The starting design was an antibody Fv set against a bacterial lipoyl-binding domain-containing protein, with loops from both chains gathered around one stretch of the target. Everything said here about structure and binding comes from computational prediction, not measurement.

Target sequence: MAMESVPVVVPQMGVVEEFVLLEWLVNDGSTVSEGQPLASIETEKTELEVESPANGQLQVLRHPSPESIQIGEPLANIISGSQ

Starting design: VH: QVQLPESGPRLVKPSETLSLTCSVSGESISSSDYSWTWIRQHPGKGLEWIGNIDLLGSTKYSPSLKTRLTISIDTSKNQFYLRLNSATAADTAVYYCARKLVGYPDPNNYVMGMDVWGQGTTVTVSS VL: DIVMTQSPLSLPVTPGEPASISCRSSQSLLFSNGNNYLDWYLQKPGQSPQLLIYLASNRASGVPDRFSGSGSGTYFTLKISRVEAEDVGVYYCMQQMKPPGTFGQGTKVEIK

Computed backbone of the complex, before any changes:
């Protein structure tokens, strides 16, 4: 088995179509656990935290910015491997 | 030293495609700390943003050019590209590529602007 | 699109004296993190643009401390405390708050 990758995405939430990434709560490359808060985001309605979908090492793909991101686009990967 | 030379034909005929390459040297284009931008400058005029691409291939385009514009990236060649279809004389300009710092030097960096620019290449669209 | 308006468009200066350039945006450039997404660039004669100021007030690496940026929201200022001959060129503000990124028209600074 090679290294496995699970994308960190914001799941569809009703009518919300886009969001803004406000802050990473953990550093790139950190070891994280399933359910651990990773980032804060802002939608039209509220601020939310994005949680890790798995155990592994965080690989950041996008950084905080005032530009909106579409729901479903990955923010990071969680990398795990059997080695 | 990071450098971003632009290359491509300097003369383009009307209705043809304007195609440019930005070759990134001195670092990998595959970093999440940066995104990659095209800017142009018409003769005697100011700067105009064309569009941007990140390492995942996600693009943002100038609305005035969007219907004719494609920006793409090839991480294996450490290059990103500009294609502007159906060229007209209004597309005559100096074209710059630039690196946009989005995640460096602070992991939570909130955009630090276009900190490295190519030398620019002049493209003339005429018959 | 966010419209960026610079003033003045031409700025003749005497070396050793201060200079000031203003930039106004049609929409706020202040984000919820407290940052203003406004850059300043200098294009010296015959050269590519170079970054001077990012996030309204931070000097880019290698930029002399005689350059300073200030402002918030929709009004921003670039100041040169003592102009030197090497400071001639066209200065542009640019917003990075909302695509498409947009530049001001430029301010040509030249020695009188």
């Amino acid at each position: 088995m090679a290294m496995e990758s699970v994308p960190v995405v914001v799941p569809q939430m009703g009518v919300v179509e886009e969001f803004v990434l406000l802050e990473w709560l953990v550093n790139d490359g950190s070891t994280v656990s399933e359910g651990q808060p990773l980032a804060s985001i802002e939608t039209e309605k509220t601020e939310l935290e994005v949680e890790s979908p798995a155990n592994g090492q965080l690989q950041v793909l996008r950084h905080p910015s005032p530009e909106s991101i579409q729901i479903g686009e990955p923010l990071a990967n969680i990398i795990s491997g059997s080695q | 030293q990071v450098q971003l030379p632009e290359s491509g034909p300097r003369l383009v005929k009307p209705s043809e495609t304007l195609s440019l390459t930005c070759s990134v040297s001195g670092e990998s284009i595959s970093s999440s700390d940066y995104s990659w931008t095209w800017i142009r400058q018409h003769p005697g005029k100011g700067l105009e943003w064309i569009g941007n691409i990140d390492l995942l291939g996600s693009t943002k385009y100038s609305p005035s050019l969007k219907t004719r514009l494609t920006i793409s990236i090839d991480t294996s060649k450490n290059q990103f590209y500009l294609r502007l279809n159906s060229a007209t004389a209004a597309d005559t300009a100096v074209y710059y590529c630039a690196r946009k710092l989005v995640g460096y030097p602070d992991p939570n960096n909130y955009v630090m602007g276009m900190d490295v620019w190519g030398q620019g290449t002049t493209v003339t669209v005429s018959s | 699109d966010i419209v960026m308006t610079q003033s003045p468009l031409s700025l003749p200066v005497t070396p050793g004296e201060p200079a000031s350039i203003s930039c106004r945006s049609s929409q706020s450039l202040l984000f919820s993190n407290g940052n203003n997404y406004l850059d300043w660039y200098l294009q010296k004669p015959g050269q590519s643009p170079q970054l001077l100021i990012y996030l309204a007030s931070n000097r880019a690496s290698g930029v002399p401390d005689r350059f300073s940026g200030s402002g918030s929201g929709t009004y921003f200022t670039l100041k040169i405390s003592r102009v030197e001959a090497e400071d001639v060129g066209v200065y542009y503000c640019m917003q990075q708050m909302k695509p498409p990124g947009t530049f001001g028209q430029g301010t040509k600074v030249e020695i009188k």

Residues are numbered sequentially along each chain, not by an antibody scheme. Heavy-chain S32 hydrogen-bonded to target H63 and the V60 backbone and, with heavy-chain L56, rested against target L61. Heavy-chain D54 and K100 formed salt bridges with target R62 and E67 respectively, and heavy-chain Y110 lay on target P64. Light-chain F31 covered target V20, L22, S65 and P66. Light-chain Y37 and M97 also met that proline, while light-chain P99 leaned on target E67.

Round 1 tried heavy-chain L55I and G103I, and the predicted hold on the target loosened. L55 had made no stable contact, and G103 had only grazed target H63. The variant could not be placed reliably, so crowding at the former glycine is only a guess.

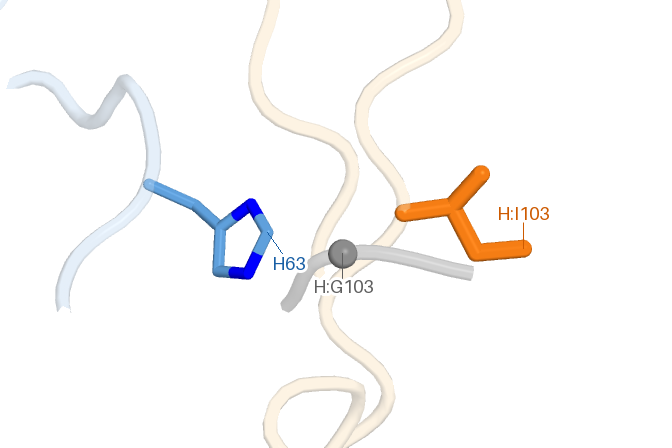
Heavy-chain G103I near target H63, overlaid on the earlier pose, with the old side chain gray, the new one orange and the target blue. Dashes in these pictures mark polar contacts in a single prediction; the text follows the consensus of the predictions, so the two can differ.

In round 2, the variant with heavy-chain S32T and V111I plus light-chain F31V was predicted to be severely impaired in binding. No dependable pose emerged. V111 had no steady contact to lose, so suspicion fell on the other swaps: threonine adds a methyl at a hydrogen-bonding site, and valine cannot span the patch a phenyl ring covers.

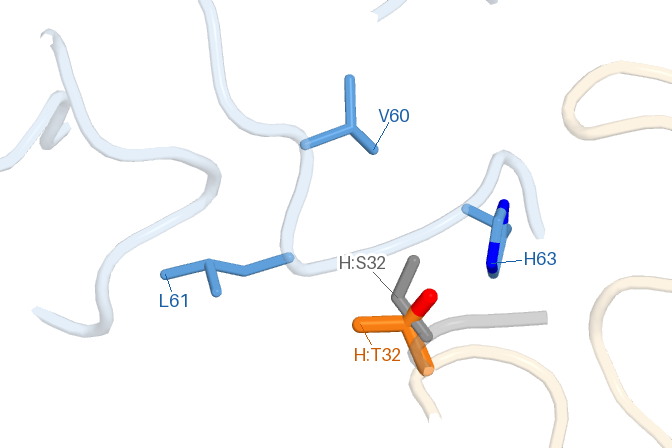
Heavy-chain S32T with target V60, L61 and H63.

Round 3's heavy-chain G103Q, N109Y and Y110W made the modelled binder stick far less tightly. Only Y110 had been properly engaged, on target P64. All three swaps enlarged CDR-H3 side chains and may have overfilled the space, but there was no trustworthy pose to check.

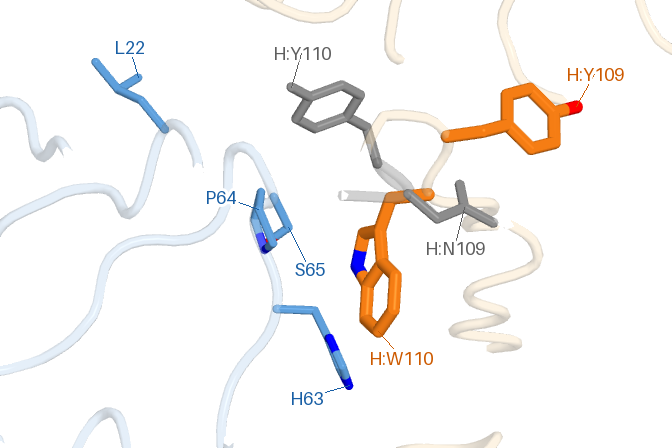
Heavy-chain Y110W and N109Y with target L22, H63, P64 and S65.

With heavy-chain D33Y, L56E and V111I introduced in round 4, predicted affinity fell. Where D33 had brushed target H63, Y33 packed against it and hydrogen-bonded to target D28. However, E56 largely gave up the leucine's contact with target L61, and I111 stayed unengaged. Putting a charge against that hydrophobic side chain may have outweighed the tyrosine's new contacts.

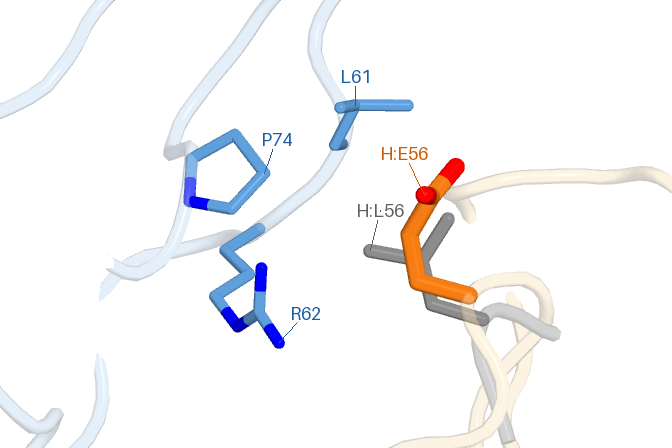
Heavy-chain L56E with target L61, R62 and P74.

With heavy-chain S31N and V111I and light-chain G101P in round 5, the computed hold was about unchanged. None of these positions engaged the target before or after, yet the pose shifted. Heavy-chain Y104 reached target H63 and heavy-chain Y110 reached target S65 and E67, while heavy-chain S32 and L56 left target L61. The gains and losses may have cancelled, and the starting design remained the incumbent.

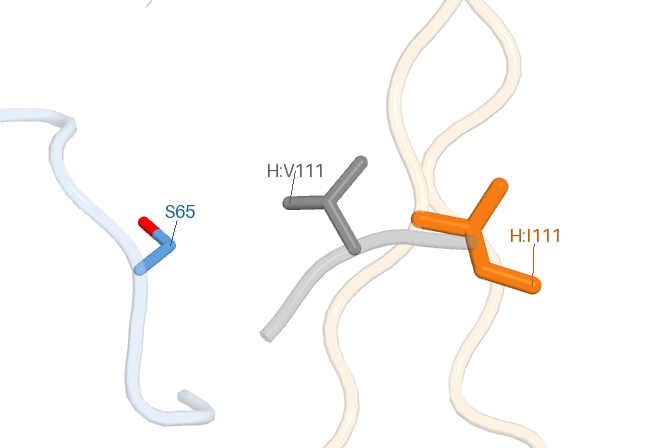
Heavy-chain V111I with target S65.

Binding-wise, round 6's heavy-chain D33Y and P105R variant was predicted to be improved. Y33 again packed against target H63 and hydrogen-bonded to target D28, a pairing suited to a ring tipped with a hydroxyl. Position 105, previously unengaged, formed a backbone-to-backbone hydrogen bond with the same aspartate, and heavy-chain P107 settled on target W24 and N27. Proline restricts the backbone and lacks an amide hydrogen, so its removal may have mattered more than arginine's charge. Both swaps entered the incumbent.

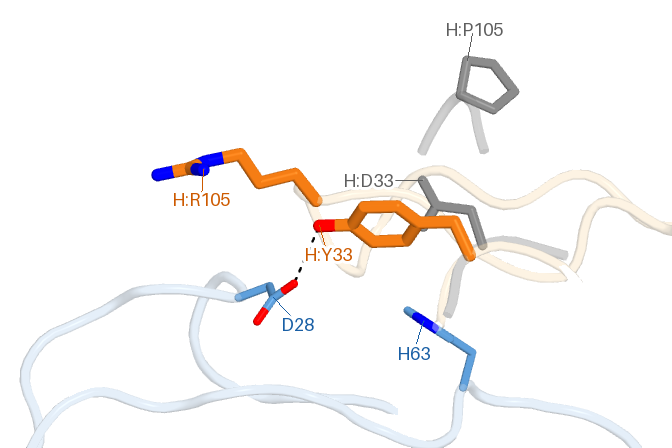
Heavy-chain D33Y and P105R with target D28 and H63.

In round 7, heavy-chain K60T and G103F were predicted to make the binder stick much less tightly. K60 had skimmed target E67 and S68, and G103 target H63. As with isoleucine and glutamine at 103, no reliable pose was found. This suggested that the loop needs glycine's small size or flexibility, although that position was never changed alone.

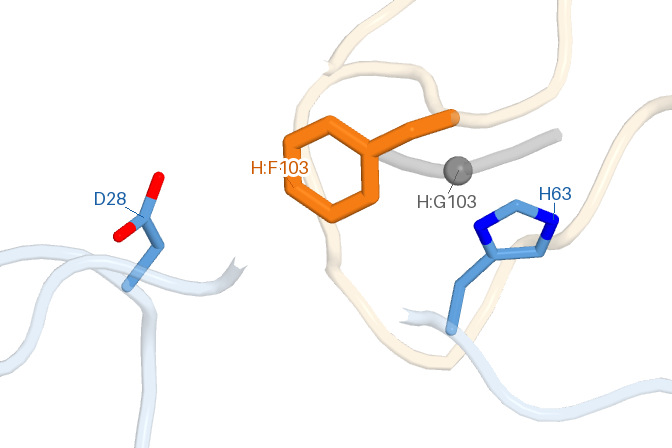
Heavy-chain G103F with target D28 and H63.

Round 8 introduced heavy-chain D54G and R105F with light-chain F31Y, and computed affinity fell sharply. The heavy-chain swaps gave up the salt bridge to target R62 and the backbone bond to target D28. Light-chain Y31 hydrogen-bonded to the target S65 backbone but left the hydrophobic V20 and L22. The pose moved, and heavy-chain S32 lost its hydrogen bonds. New packing by heavy-chain L56 on target G72 and E73 apparently could not compensate.

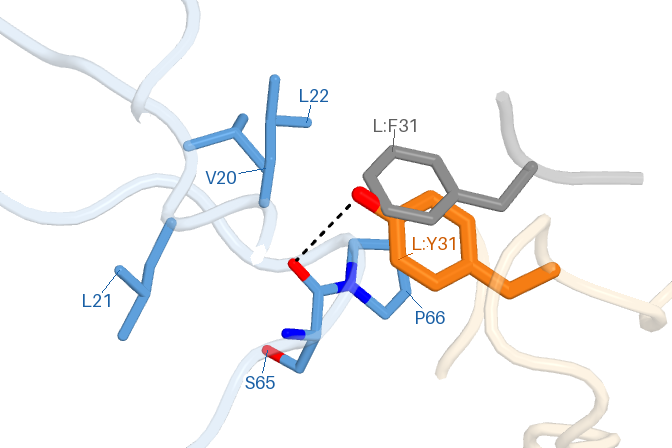
Light-chain F31Y with target V20, L21, L22, S65 and P66.

With heavy-chain Y33D and S35T in round 9, the modelled hold loosened. The restored aspartate hydrogen-bonded to target H63 but lacked the ring's packing and its bond to target D28, which heavy-chain R105 also released. T35, like the serine before it, made no lasting contact, so the result pointed to the value of Y33.

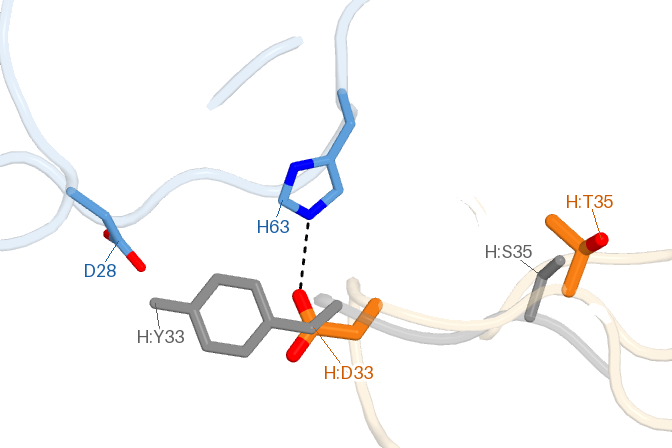
Heavy-chain Y33D and S35T with target D28 and H63.

Round 10 combined heavy-chain L56K and D106F with light-chain F31R, and predicted binding was badly impaired. D106 had merely brushed target N27, whereas the other swaps put positive charges where nonpolar side chains had met target L61 and the V20 and L22 patch. That mismatch was a plausible cause, though the variant's placement was uncertain.

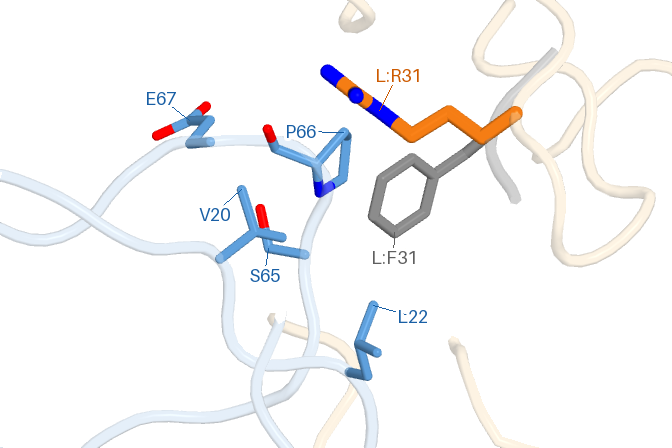
Light-chain F31R overlaid on the earlier pose, with target V20, L22, S65, P66 and E67.

Put simply, round 11's heavy-chain S32L and light-chain Y37F made the binder stick far less tightly in the prediction. F37 kept the tyrosine's contact with target P66. L32, however, lay against target Q59, abandoning the serine's interactions with target V60, L61 and H63. Losing that small polar anchor seemed the likelier cause.

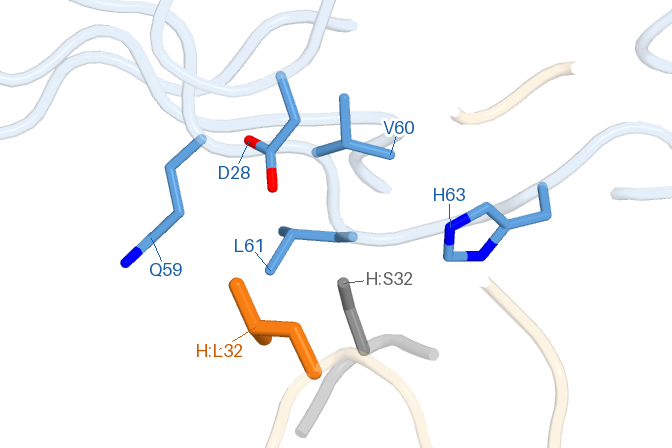
Heavy-chain S32L with target D28, Q59, V60, L61 and H63.

When round 12 brought in heavy-chain S32L, L55Y and K100H, expected affinity dropped steeply. No credible pose remained to explain why. Besides removing the serine again, the swaps added bulk beside target L61 and replaced the lysine paired with target E67 by a shorter, mostly neutral histidine.

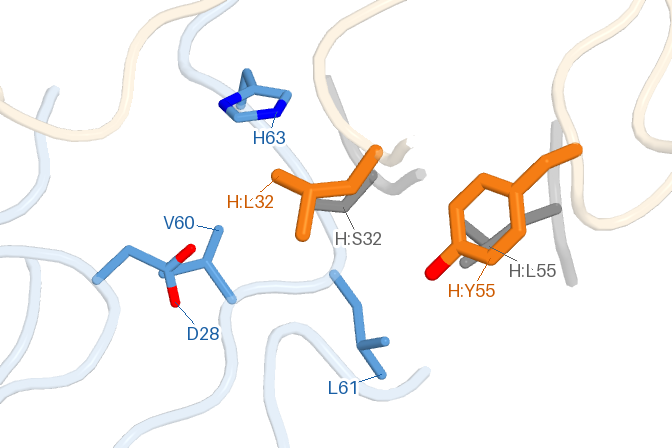
Heavy-chain S32L and L55Y with target D28, V60, L61 and H63.

With heavy-chain Y33H and light-chain S32L and P99R in round 13, the predicted hold loosened greatly. Heavy-chain H33 touched target D28 without the tyrosine's hydrogen bond, and heavy-chain S32 and R105 lost their bonds to target H63 and D28 respectively. Light-chain L32 gained packing on target L22, but light-chain R99 scarcely reached target E67 despite their opposite charges. The weakened heavy-chain hydrogen bonding probably contributed.

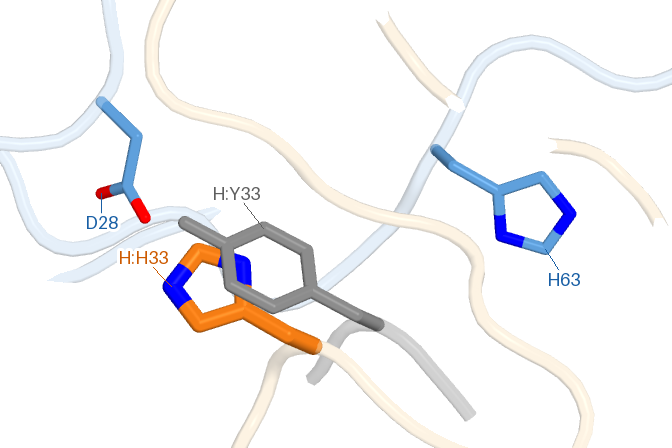
Heavy-chain Y33H with target D28 and H63.

Round 14's heavy-chain D54V and P107L variant was impaired in modelled binding. Valine could not keep the salt bridge to target R62, and L107 left the surface of target W24, V26 and N27 where proline had sat. The binder shifted, pulling heavy-chain S32 off target V60 and L61. Either swap could have been responsible.

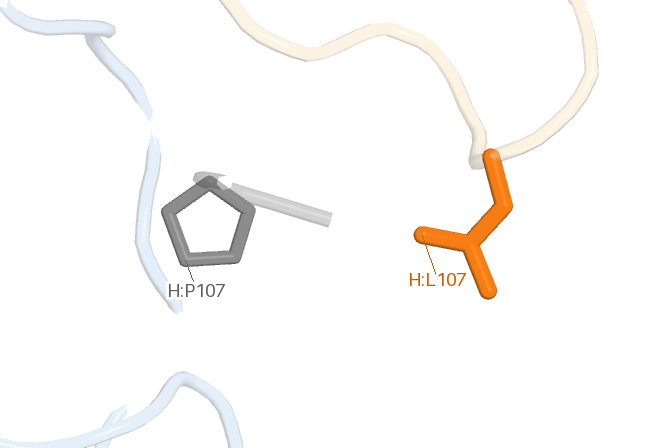
Heavy-chain P107L, with the earlier binder overlaid on the new pose and no target residue near enough to draw.

In round 15, heavy-chain L56F with light-chain F31V and Y37W was predicted to make the binder stick much less tightly. The original residues had fitted against target L61, V20, L22 and P66, and the variant gave no convincing pose. All the replacements were hydrophobic, suggesting that size and shape mattered as well.

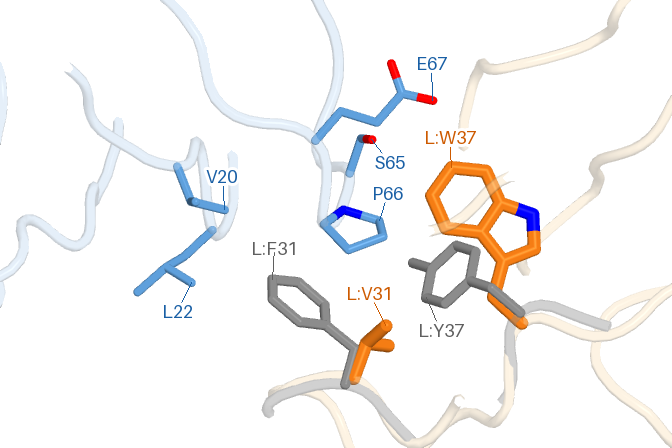
Light-chain F31V and Y37W overlaid on the earlier pose, with target V20, L22, S65, P66 and E67.

With heavy-chain S31N and light-chain L29V and G101P introduced in round 16, predicted affinity rose, and all three joined the incumbent. None made steady contact before or after. Elsewhere, heavy-chain K60 gained hydrogen bonds to the backbone and side chain of target S68, while light-chain P99 left target E67 and heavy-chain S32 kept its backbone bond to target H63 but lost the side-chain one. The swaps may have adjusted the loops indirectly. S31N and G101P had also appeared in the neutral round 5, but with another partner and background, so L29V could not take sole credit.

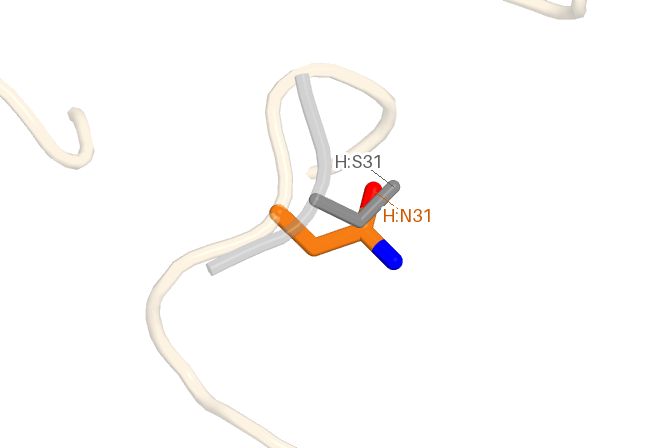
Heavy-chain S31N, with no target residue near enough to draw.

That design was the best overall and was predicted to bind far better than the start, although its modelled interface was only moderately confident. It carried heavy-chain S31N, D33Y and P105R and light-chain L29V and G101P.

Final design: VH: QVQLPESGPRLVKPSETLSLTCSVSGESISNSYYSWTWIRQHPGKGLEWIGNIDLLGSTKYSPSLKTRLTISIDTSKNQFYLRLNSATAADTAVYYCARKLVGYRDPNNYVMGMDVWGQGTTVTVSS VL: DIVMTQSPLSLPVTPGEPASISCRSSQSVLFSNGNNYLDWYLQKPGQSPQLLIYLASNRASGVPDRFSGSGSGTYFTLKISRVEAEDVGVYYCMQQMKPPPTFGQGTKVEIK

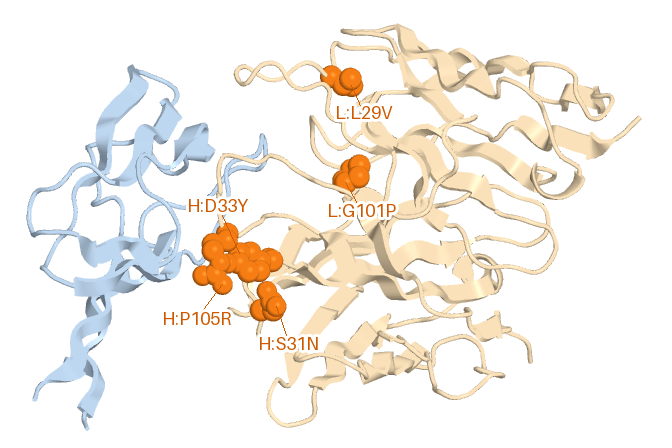
The whole final complex, with the target pale blue, the binder pale orange and side chains that differ from the start as orange spheres.

Because swaps always came in groups, the preference at each position is an inference. The predictions favored a binder that gripped the target from V60 to S68 and also reached its W24 to D28 region. On the heavy chain, that meant a small polar S32 for target V60 and H63, a tyrosine at 33 bridging target D28 and H63, a backbone at 105 able to bond to target D28, and P107 against target W24 and N27. Heavy-chain D54 and K100 supplied countercharges for target R62 and E67, and heavy-chain K60 donated hydrogen bonds to target S68. Well-fitted nonpolar surfaces did the rest: heavy-chain L56 on target L61 and P74, heavy-chain Y110 on target P64, and light-chain F31, Y37 and M97 around target P66. The predictions disfavored designs that enlarged heavy-chain S32 or G103, removed either salt bridge, or changed the charge or shape of heavy-chain L56 or light-chain F31.